User: The target is the omega subunit of bacterial DNA-directed RNA polymerase. Its site mixes hydrophobic side chains with charged groups and exposed backbone. How does a binder cover the oily parts without stranding the polar ones away from water?

Target: MARVTVEDCLENVDNRFELVMVASKRARQLATGGEDAKVPLEGDKVTVVALREIAENLINAKNVDQQKRPLHEF

Starting minibinder, 91 residues: PSPEERPVQILIEAEVLLLNARLIEAAARRVNREMRANPGESTPAIIERVIRRLLRRYPGSPEARRVVELFRDPQFQRDHRATFDRRVAAQ

Structure prediction before any mutation:
Amino acid sequence: MARVTVEDCLENVDNRFELVMVASKRARQLATGGEDAKVPLEGDKVTVVALREIAENLINAKNVDQQKRPLHEF
Amino acid sequence: PSPEERPVQILIEAEVLLLNARLIEAAARRVNREMRANPGESTPAIIERVIRRLLRRYPGSPEARRVVELFRDPQFQRDHRATFDRRVAAQ
């Protein structure tokens, strides 16, 4: 099934708290336009795109801070 | 995965993240500072103090209320403490 679940994401983060922190940070990176998504958008909101990225372990707690950031503050 | 963890549950959590990402991150950082400063204080007491400040700062905000509900969840609090403890142990 192509849909993302909390269980899919929990394979790649330690717990639900860390999931929320990583996904929140990634969603803001995607929303500000400074980062390209690593998965097809498929018409999903940026928060769902972030969760799909986490479920595929393309984004995780170790690498979310290492992505390019926009120059302006959010 | 259980039927209750299907896309509907993910969508609800995604809406909380979208609406309040900055508040969630700021609240978490404040809880971490309080945990570090008050090693003998219980997790629920620390979190309650932080989220009551959030409610006072944003009275009547449905977004702040949702963030408060997230931080009040007992499993979320245990996960927060576990993540904090692991990061302290790694220093």

Expert: We can judge each candidate against the incumbent, the best design so far. All structures and changes in binding here are computed predictions, not measurements. Residues are the binder's unless assigned to the target.

User: The first candidate combines E13W, A14L and L18S. E13 forms a salt bridge with target R16, A14 grazes target T47, V48 and L51, and L18 rests on target T47. Is it an improvement?

Expert: No, it's predicted to be on par, so the starting design stays. W13 meets target V20, L14 meets target V48 and L51, and S18 still touches target T47. Added hydrophobic contact may offset the lost salt bridge.

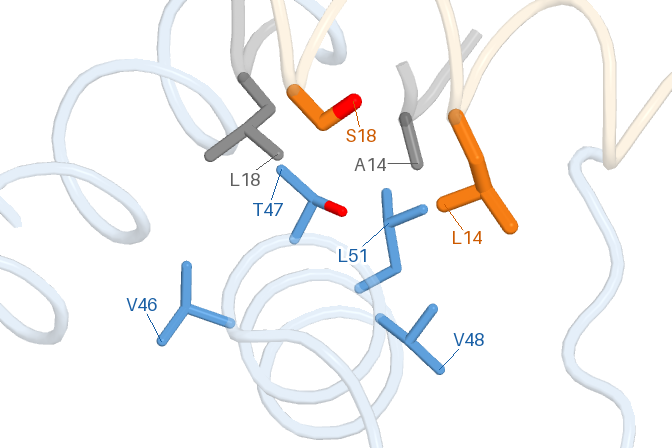
A14L and L18S beside target V46, T47, V48 and L51, with old side chains gray, new ones orange and target residues blue. Dashes in these pictures mark polar contacts in a single prediction; some don't hold up in repeat predictions, and the text doesn't count them.

User: H80 lies against target F17. If the incumbent acquires H80F, which way does binding move?

Expert: Sharply downward, the prediction says, with no reliable pose. In this setting, histidine's smaller size or polarity may matter.

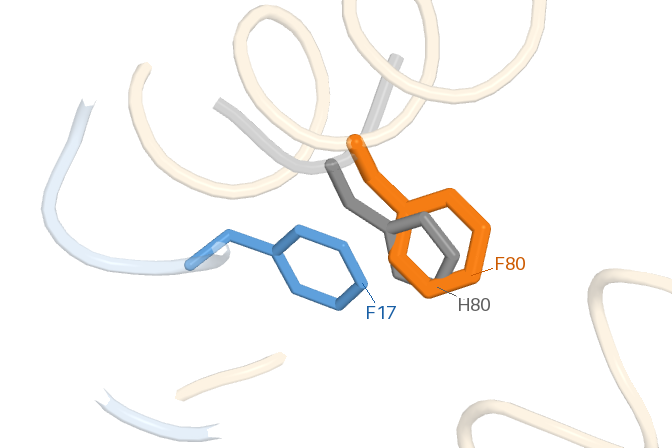
H80F beside target F17.

User: Assume A28D, where alanine touches target F17 and M21. Is binding predicted to drop?

Expert: Yes, it's predicted to drop. D28 keeps both neighbors, but hydrogen bonds to target S24 and N15 and a salt bridge to target E18 disappear. Burying a carboxylate against hydrophobic side chains is probably costly.

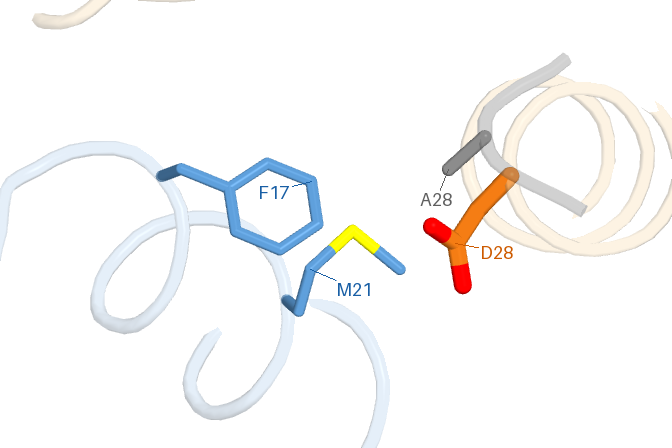
A28D with target F17 and M21.

User: L17 contacts target V20 and S24, A21 touches target R28 and hydrogen-bonds through its backbone to target S24, and R87 pairs with target E18. Do L17Q, A21D and R87I together hurt binding?

Expert: Yes, predicted binding suffers badly. No dependable pose emerges, so the blame cannot be placed on any one substitution.

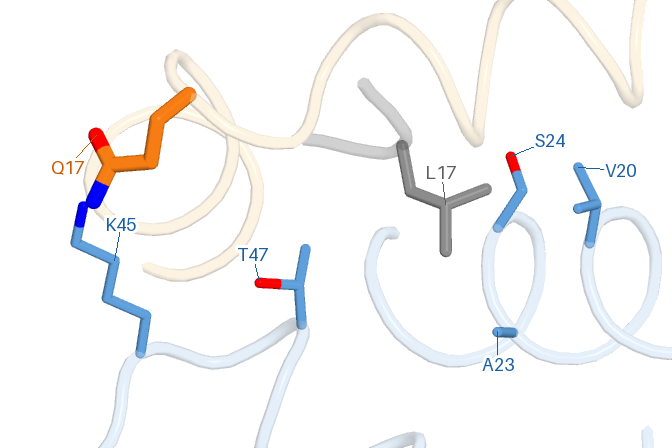
L17Q laid onto the earlier pose, near target V20, S24 and T47.

User: L70, in the fourth helix, only brushes target V20. Is L70Q affinity-enhancing, affinity-reducing or neutral?

Expert: Affinity-reducing, as modelled. Q70 finds no lasting partner, and the binder shifts, losing contacts with target V6, S24 and R28. The leucine may help hold the helices in position.

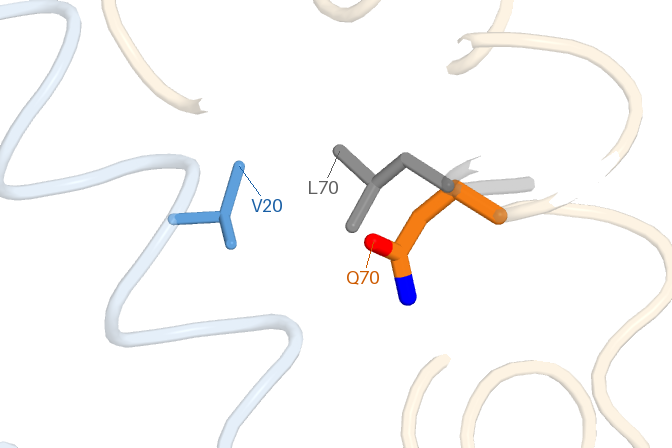
L70Q near target V20.

User: E5 has no stable contact. E25 hydrogen-bonds to target S24 and K25 and pairs with target R28, while D79 hydrogen-bonds to target N15 and R16 and touches target F17. Do E5I, E25W and D79N improve on the incumbent?

Expert: No, they're a large predicted step backward, with no trustworthy pose. Disturbing two polar anchors is a plausible cause, though this candidate cannot separate them.

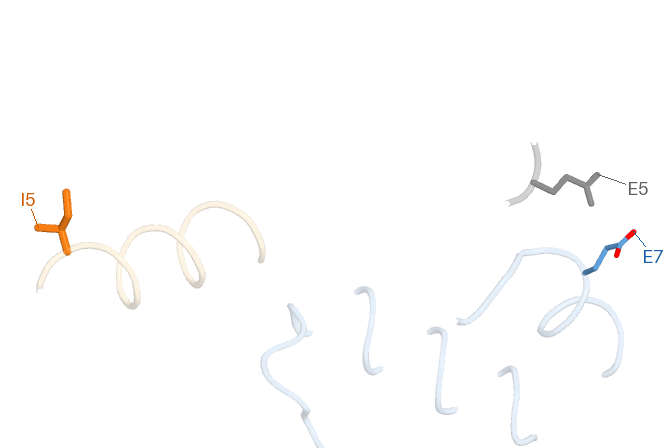
E5I superimposed on the earlier pose, near target E7.

User: Suppose the incumbent acquires L17P, H80F and T83V. L17 sits on target V20 and S24, H80 and T83 touch target F17, and T83 hydrogen-bonds to target N15. Where does binding go?

Expert: Far downward, by prediction, and the binder's placement is uncertain. Valine lacks threonine's hydrogen-bonding hydroxyl, but H80F alone already does this poorly, so we learn little about the other two.

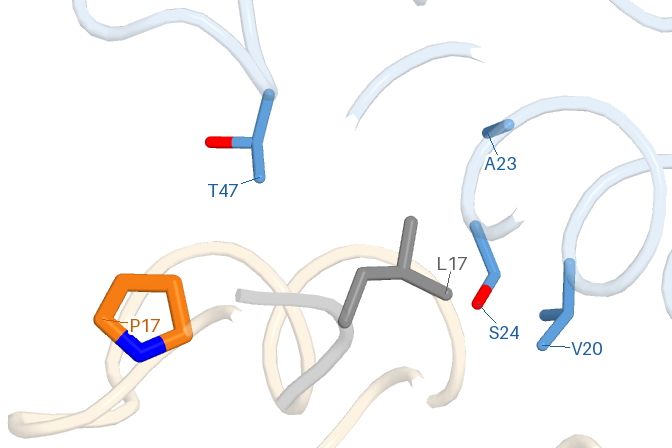
L17P laid onto the earlier pose, with target V20, A23, S24 and T47.

User: Assume E5I alone, replacing that glutamate with no regular partner. Is binding predicted to drop?

Expert: No, it's predicted to stay level, and the substitution is not kept. I5 reaches target R3, while the pose shifts and L17 leaves target V20 and S24. Gains and losses may cancel.

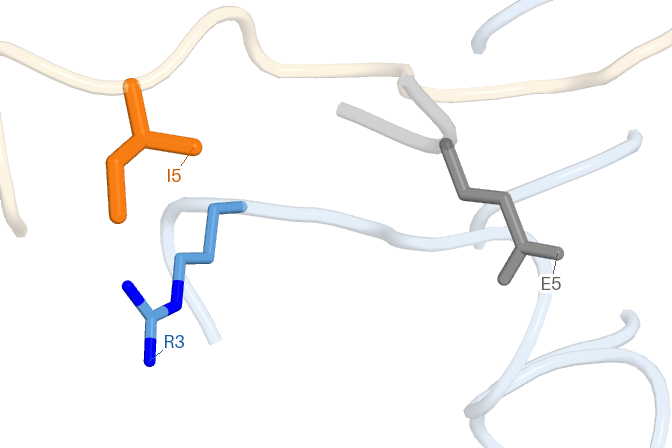
E5I beside target R3, with the old binder laid onto the new pose.

User: Does H80Y, replacing the histidine against target F17, hurt binding?

Expert: Yes, it's expected to hurt greatly, and no credible pose results. Like phenylalanine, tyrosine may be hard to accommodate as this incumbent is arranged.

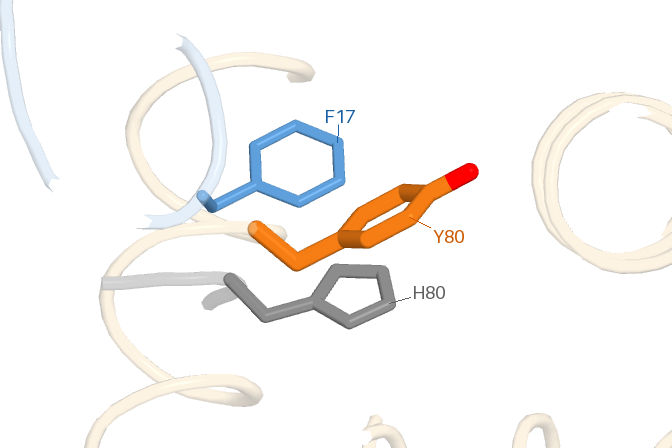
H80Y beside target F17.

User: How would you classify A28I, at the alanine touching target F17 and M21?

Expert: Neutral for predicted affinity, so alanine stays. I28 keeps both contacts in a shifted pose, which adds packing with target V20 and F74 but loses hydrogen bonds to target S24 and N15. This spot seems to tolerate hydrophobic bulk better than negative charge.

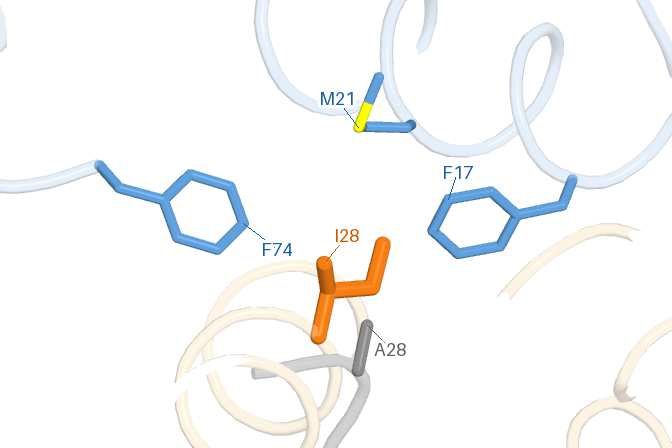
A28I with target F17, M21 and F74.

User: D79 lies against target N15 and F17, and hydrogen-bonds to target N15 and the backbone of target R16. Is D79N alone an improvement?

Expert: No, it's a major predicted setback, without a reliable pose. Asparagine is nearly the same size, which suggests the charge matters: a carboxylate is a strong acceptor for a backbone NH.

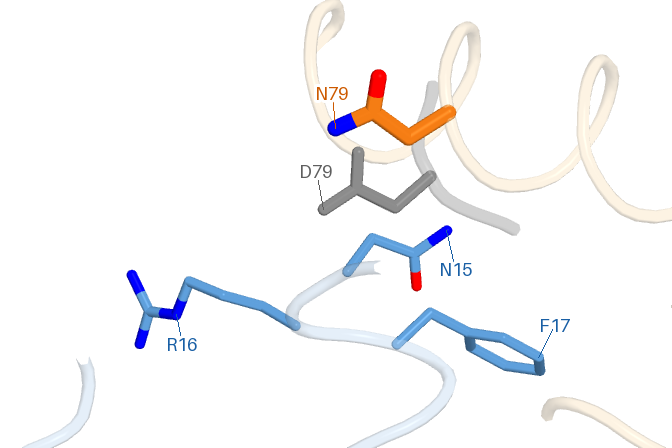
D79N superimposed on the earlier pose, beside target N15, R16 and F17.

User: If the incumbent acquires only L17P, at the leucine contacting target V20 and S24, which way does binding move?

Expert: Upward, by prediction, making this the new incumbent. P17 has no persistent target contact, but the binder repositions: V8 meets target V6 and L19, and L18 moves from target T47 to target R28. Proline restricts the backbone, and early in the second helix it may favor this different seating.

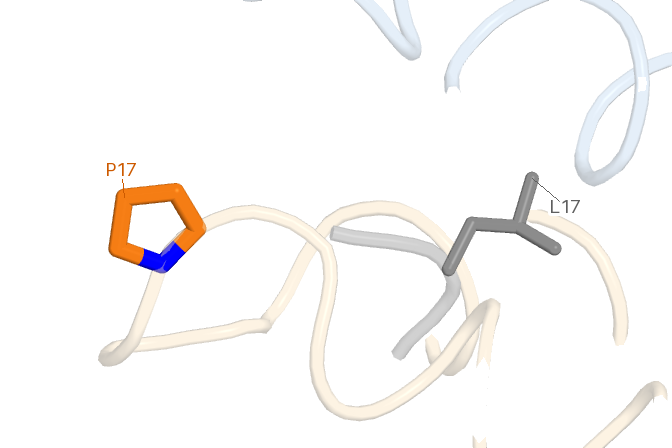
L17P with the old binder laid onto the new pose and no target residue close enough to draw.

User: Assume E25Q, D79E and R86T. E25 engages target S24, K25 and R28, D79 engages target N15, R16 and F17, and R86 pairs with target D14. Is binding predicted to drop?

Expert: Yes, it's predicted to drop steeply, leaving no dependable pose. Two salt-bridging charges vanish and the acid at 79 lengthens; any of these could contribute.

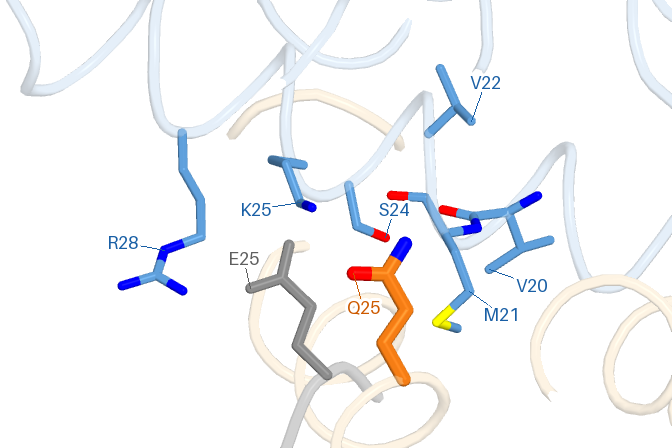
E25Q laid onto the earlier pose, near target M21, S24, K25 and R28.

User: E5 now grazes target V6. Does E5D hurt binding?

Expert: No, it's predicted to help, and it is carried forward. D5 settles against target V6 and forms a salt bridge with target R16, while L18 gains target T32. The shorter side chain probably places its charge more suitably.

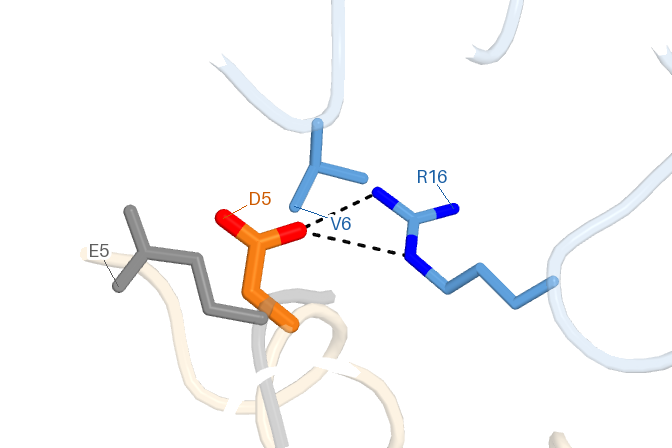
E5D with target V6 and R16.

User: Classify V8L, A27G and H80F together. V8 touches target V6 and L19, A27 has no steady partner, and H80 meets target F17.

Expert: Strongly affinity-reducing, as computed. L8 contacts target T5, V6 and L51, and F80 stays on target F17, but D5 and F76 lose interactions with target R16, and A28 leaves target F17. The larger leucine may displace its neighbors, or glycine may loosen the helix; no substitution is isolated.

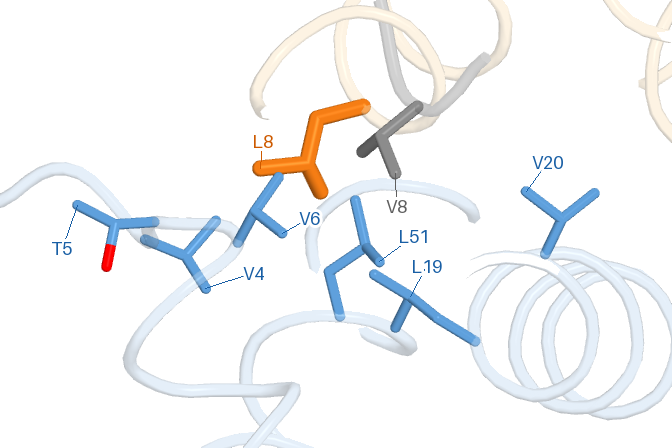
V8L among target T5, V6, L19 and L51.

User: Is the candidate with N20L, E48D and H80F an improvement? Only H80 has a consistent contact, with target F17.

Expert: Yes, a predicted improvement, and all three join the incumbent. F80 rests on target F17, while L20 and D48 make no lasting contact. L11 gains a backbone hydrogen bond to target T47, P17 touches that same threonine, and L70 meets target V20, though some other packing is lost. The contacts don't reveal which substitution is responsible, but phenylalanine's effect at 80 appears to depend on the surrounding sequence.

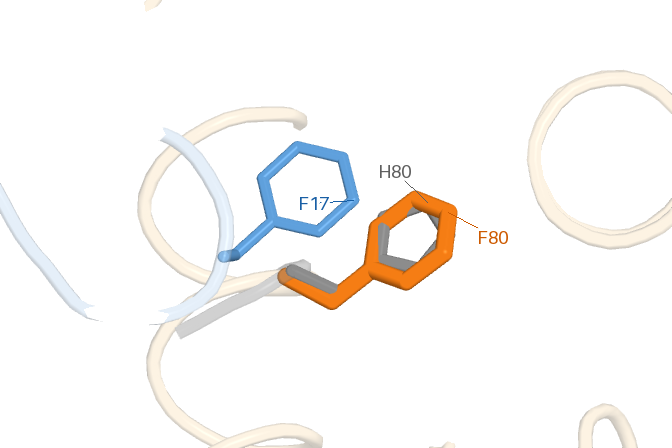
H80F next to target F17.

User: Suppose the incumbent acquires D5Q, L19R and Q75E. D5 now touches only target V6, L19 has no stable contact, and Q75 skims target R16. Which way does binding move?

Expert: Upward, the prediction says, and all three are kept. Q5 lies against target V6 and hydrogen-bonds to its backbone, E75 forms a salt bridge with target R16, and R19 has no regular partner. R22 also leaves the similarly charged target R28. Better polar pairing is a likely reason, but the credit belongs to the set.

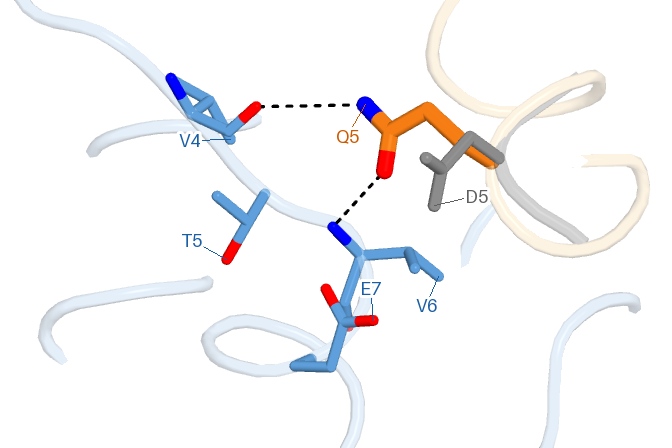
D5Q beside target V4, T5, V6 and E7.

User: Assume Q5D, N32A and R87E. Q5 hydrogen-bonds to target V6, N32 brushes target F74, and R87 leans on that same ring. Is binding predicted to drop?

Expert: No, it's predicted to stay level, so the incumbent stands. D5 trades the hydrogen bond for a salt bridge with target R16, but sits near the negative target E7. A32 and E87 have no sustained contacts. These effects may roughly balance.

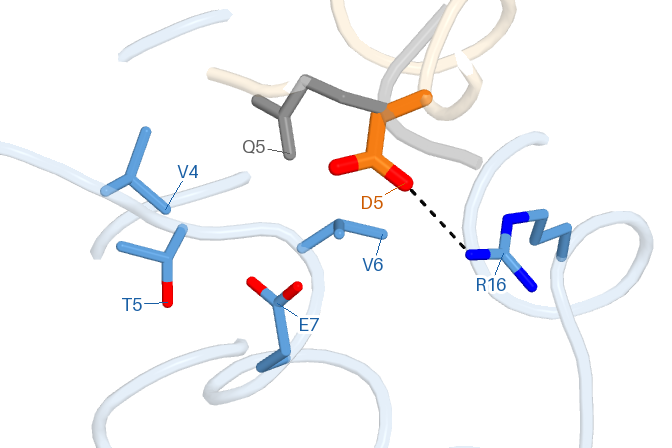
Q5D with target V6, E7 and R16.

User: Does Q5F, replacing the glutamine that touches target V6 and bonds to its backbone, hurt binding?

Expert: Yes, predicted binding falls sharply. F5 contacts target V6 and R16, and V8 regains target L19, but the hydrogen bond is gone. Since isoleucine here is neutral in the starting design, the trouble may be aromatic bulk, or losing a polar contact that this later pose relies on.

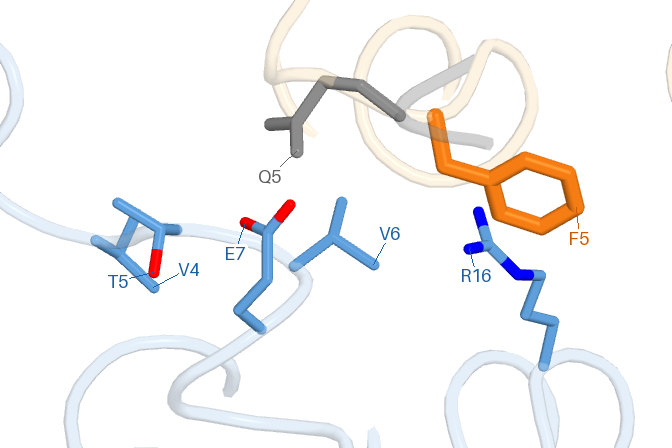
Q5F with target V6, E7 and R16.

User: Which design is best overall?

Expert: The incumbent, carrying E5Q, L17P, L19R, N20L, E48D, Q75E and H80F relative to the start. Its predicted binding is far better, and its interface is modelled with confidence.

Final sequence: PSPEQRPVQILIEAEVPLRLARLIEAAARRVNREMRANPGESTPAIIDRVIRRLLRRYPGSPEARRVVELFRDPEFQRDFRATFDRRVAAQ

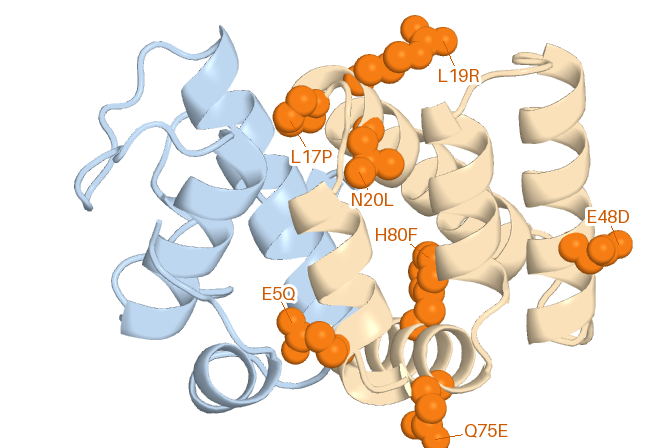
The final complex, with the target pale blue, the binder pale orange and side chains that differ from the start as orange spheres.

User: So what does this target want from a binder?

Expert: The predictions favor hydrophobic packing bordered by well-placed polar groups. F76, F80, L70, I24 and A28 cover the patch formed by target F17, V20 and M21. L11, I12 and P17 cover target T47, V48 and L51, with backbone hydrogen bonds to target K45 and T47 alongside.

Among the polar groups, aspartate at 79, facing the backbone of target R16, has the clearest support. The favored design also pairs E25 with target R28, E75 with target R16, R86 with target D14 and T83 with target N15, though none of these is tested alone. Position 5 does best with glutamine or aspartate, and proline at 17 helps, apparently by reseating the binder.

The predictions disfavor negative charge at 28, glutamine at 70, a neutral amide at 79 and phenylalanine at 5. Larger rings at 80 call for caution: both fare poorly in the starting design, and phenylalanine is favored only in company with other substitutions.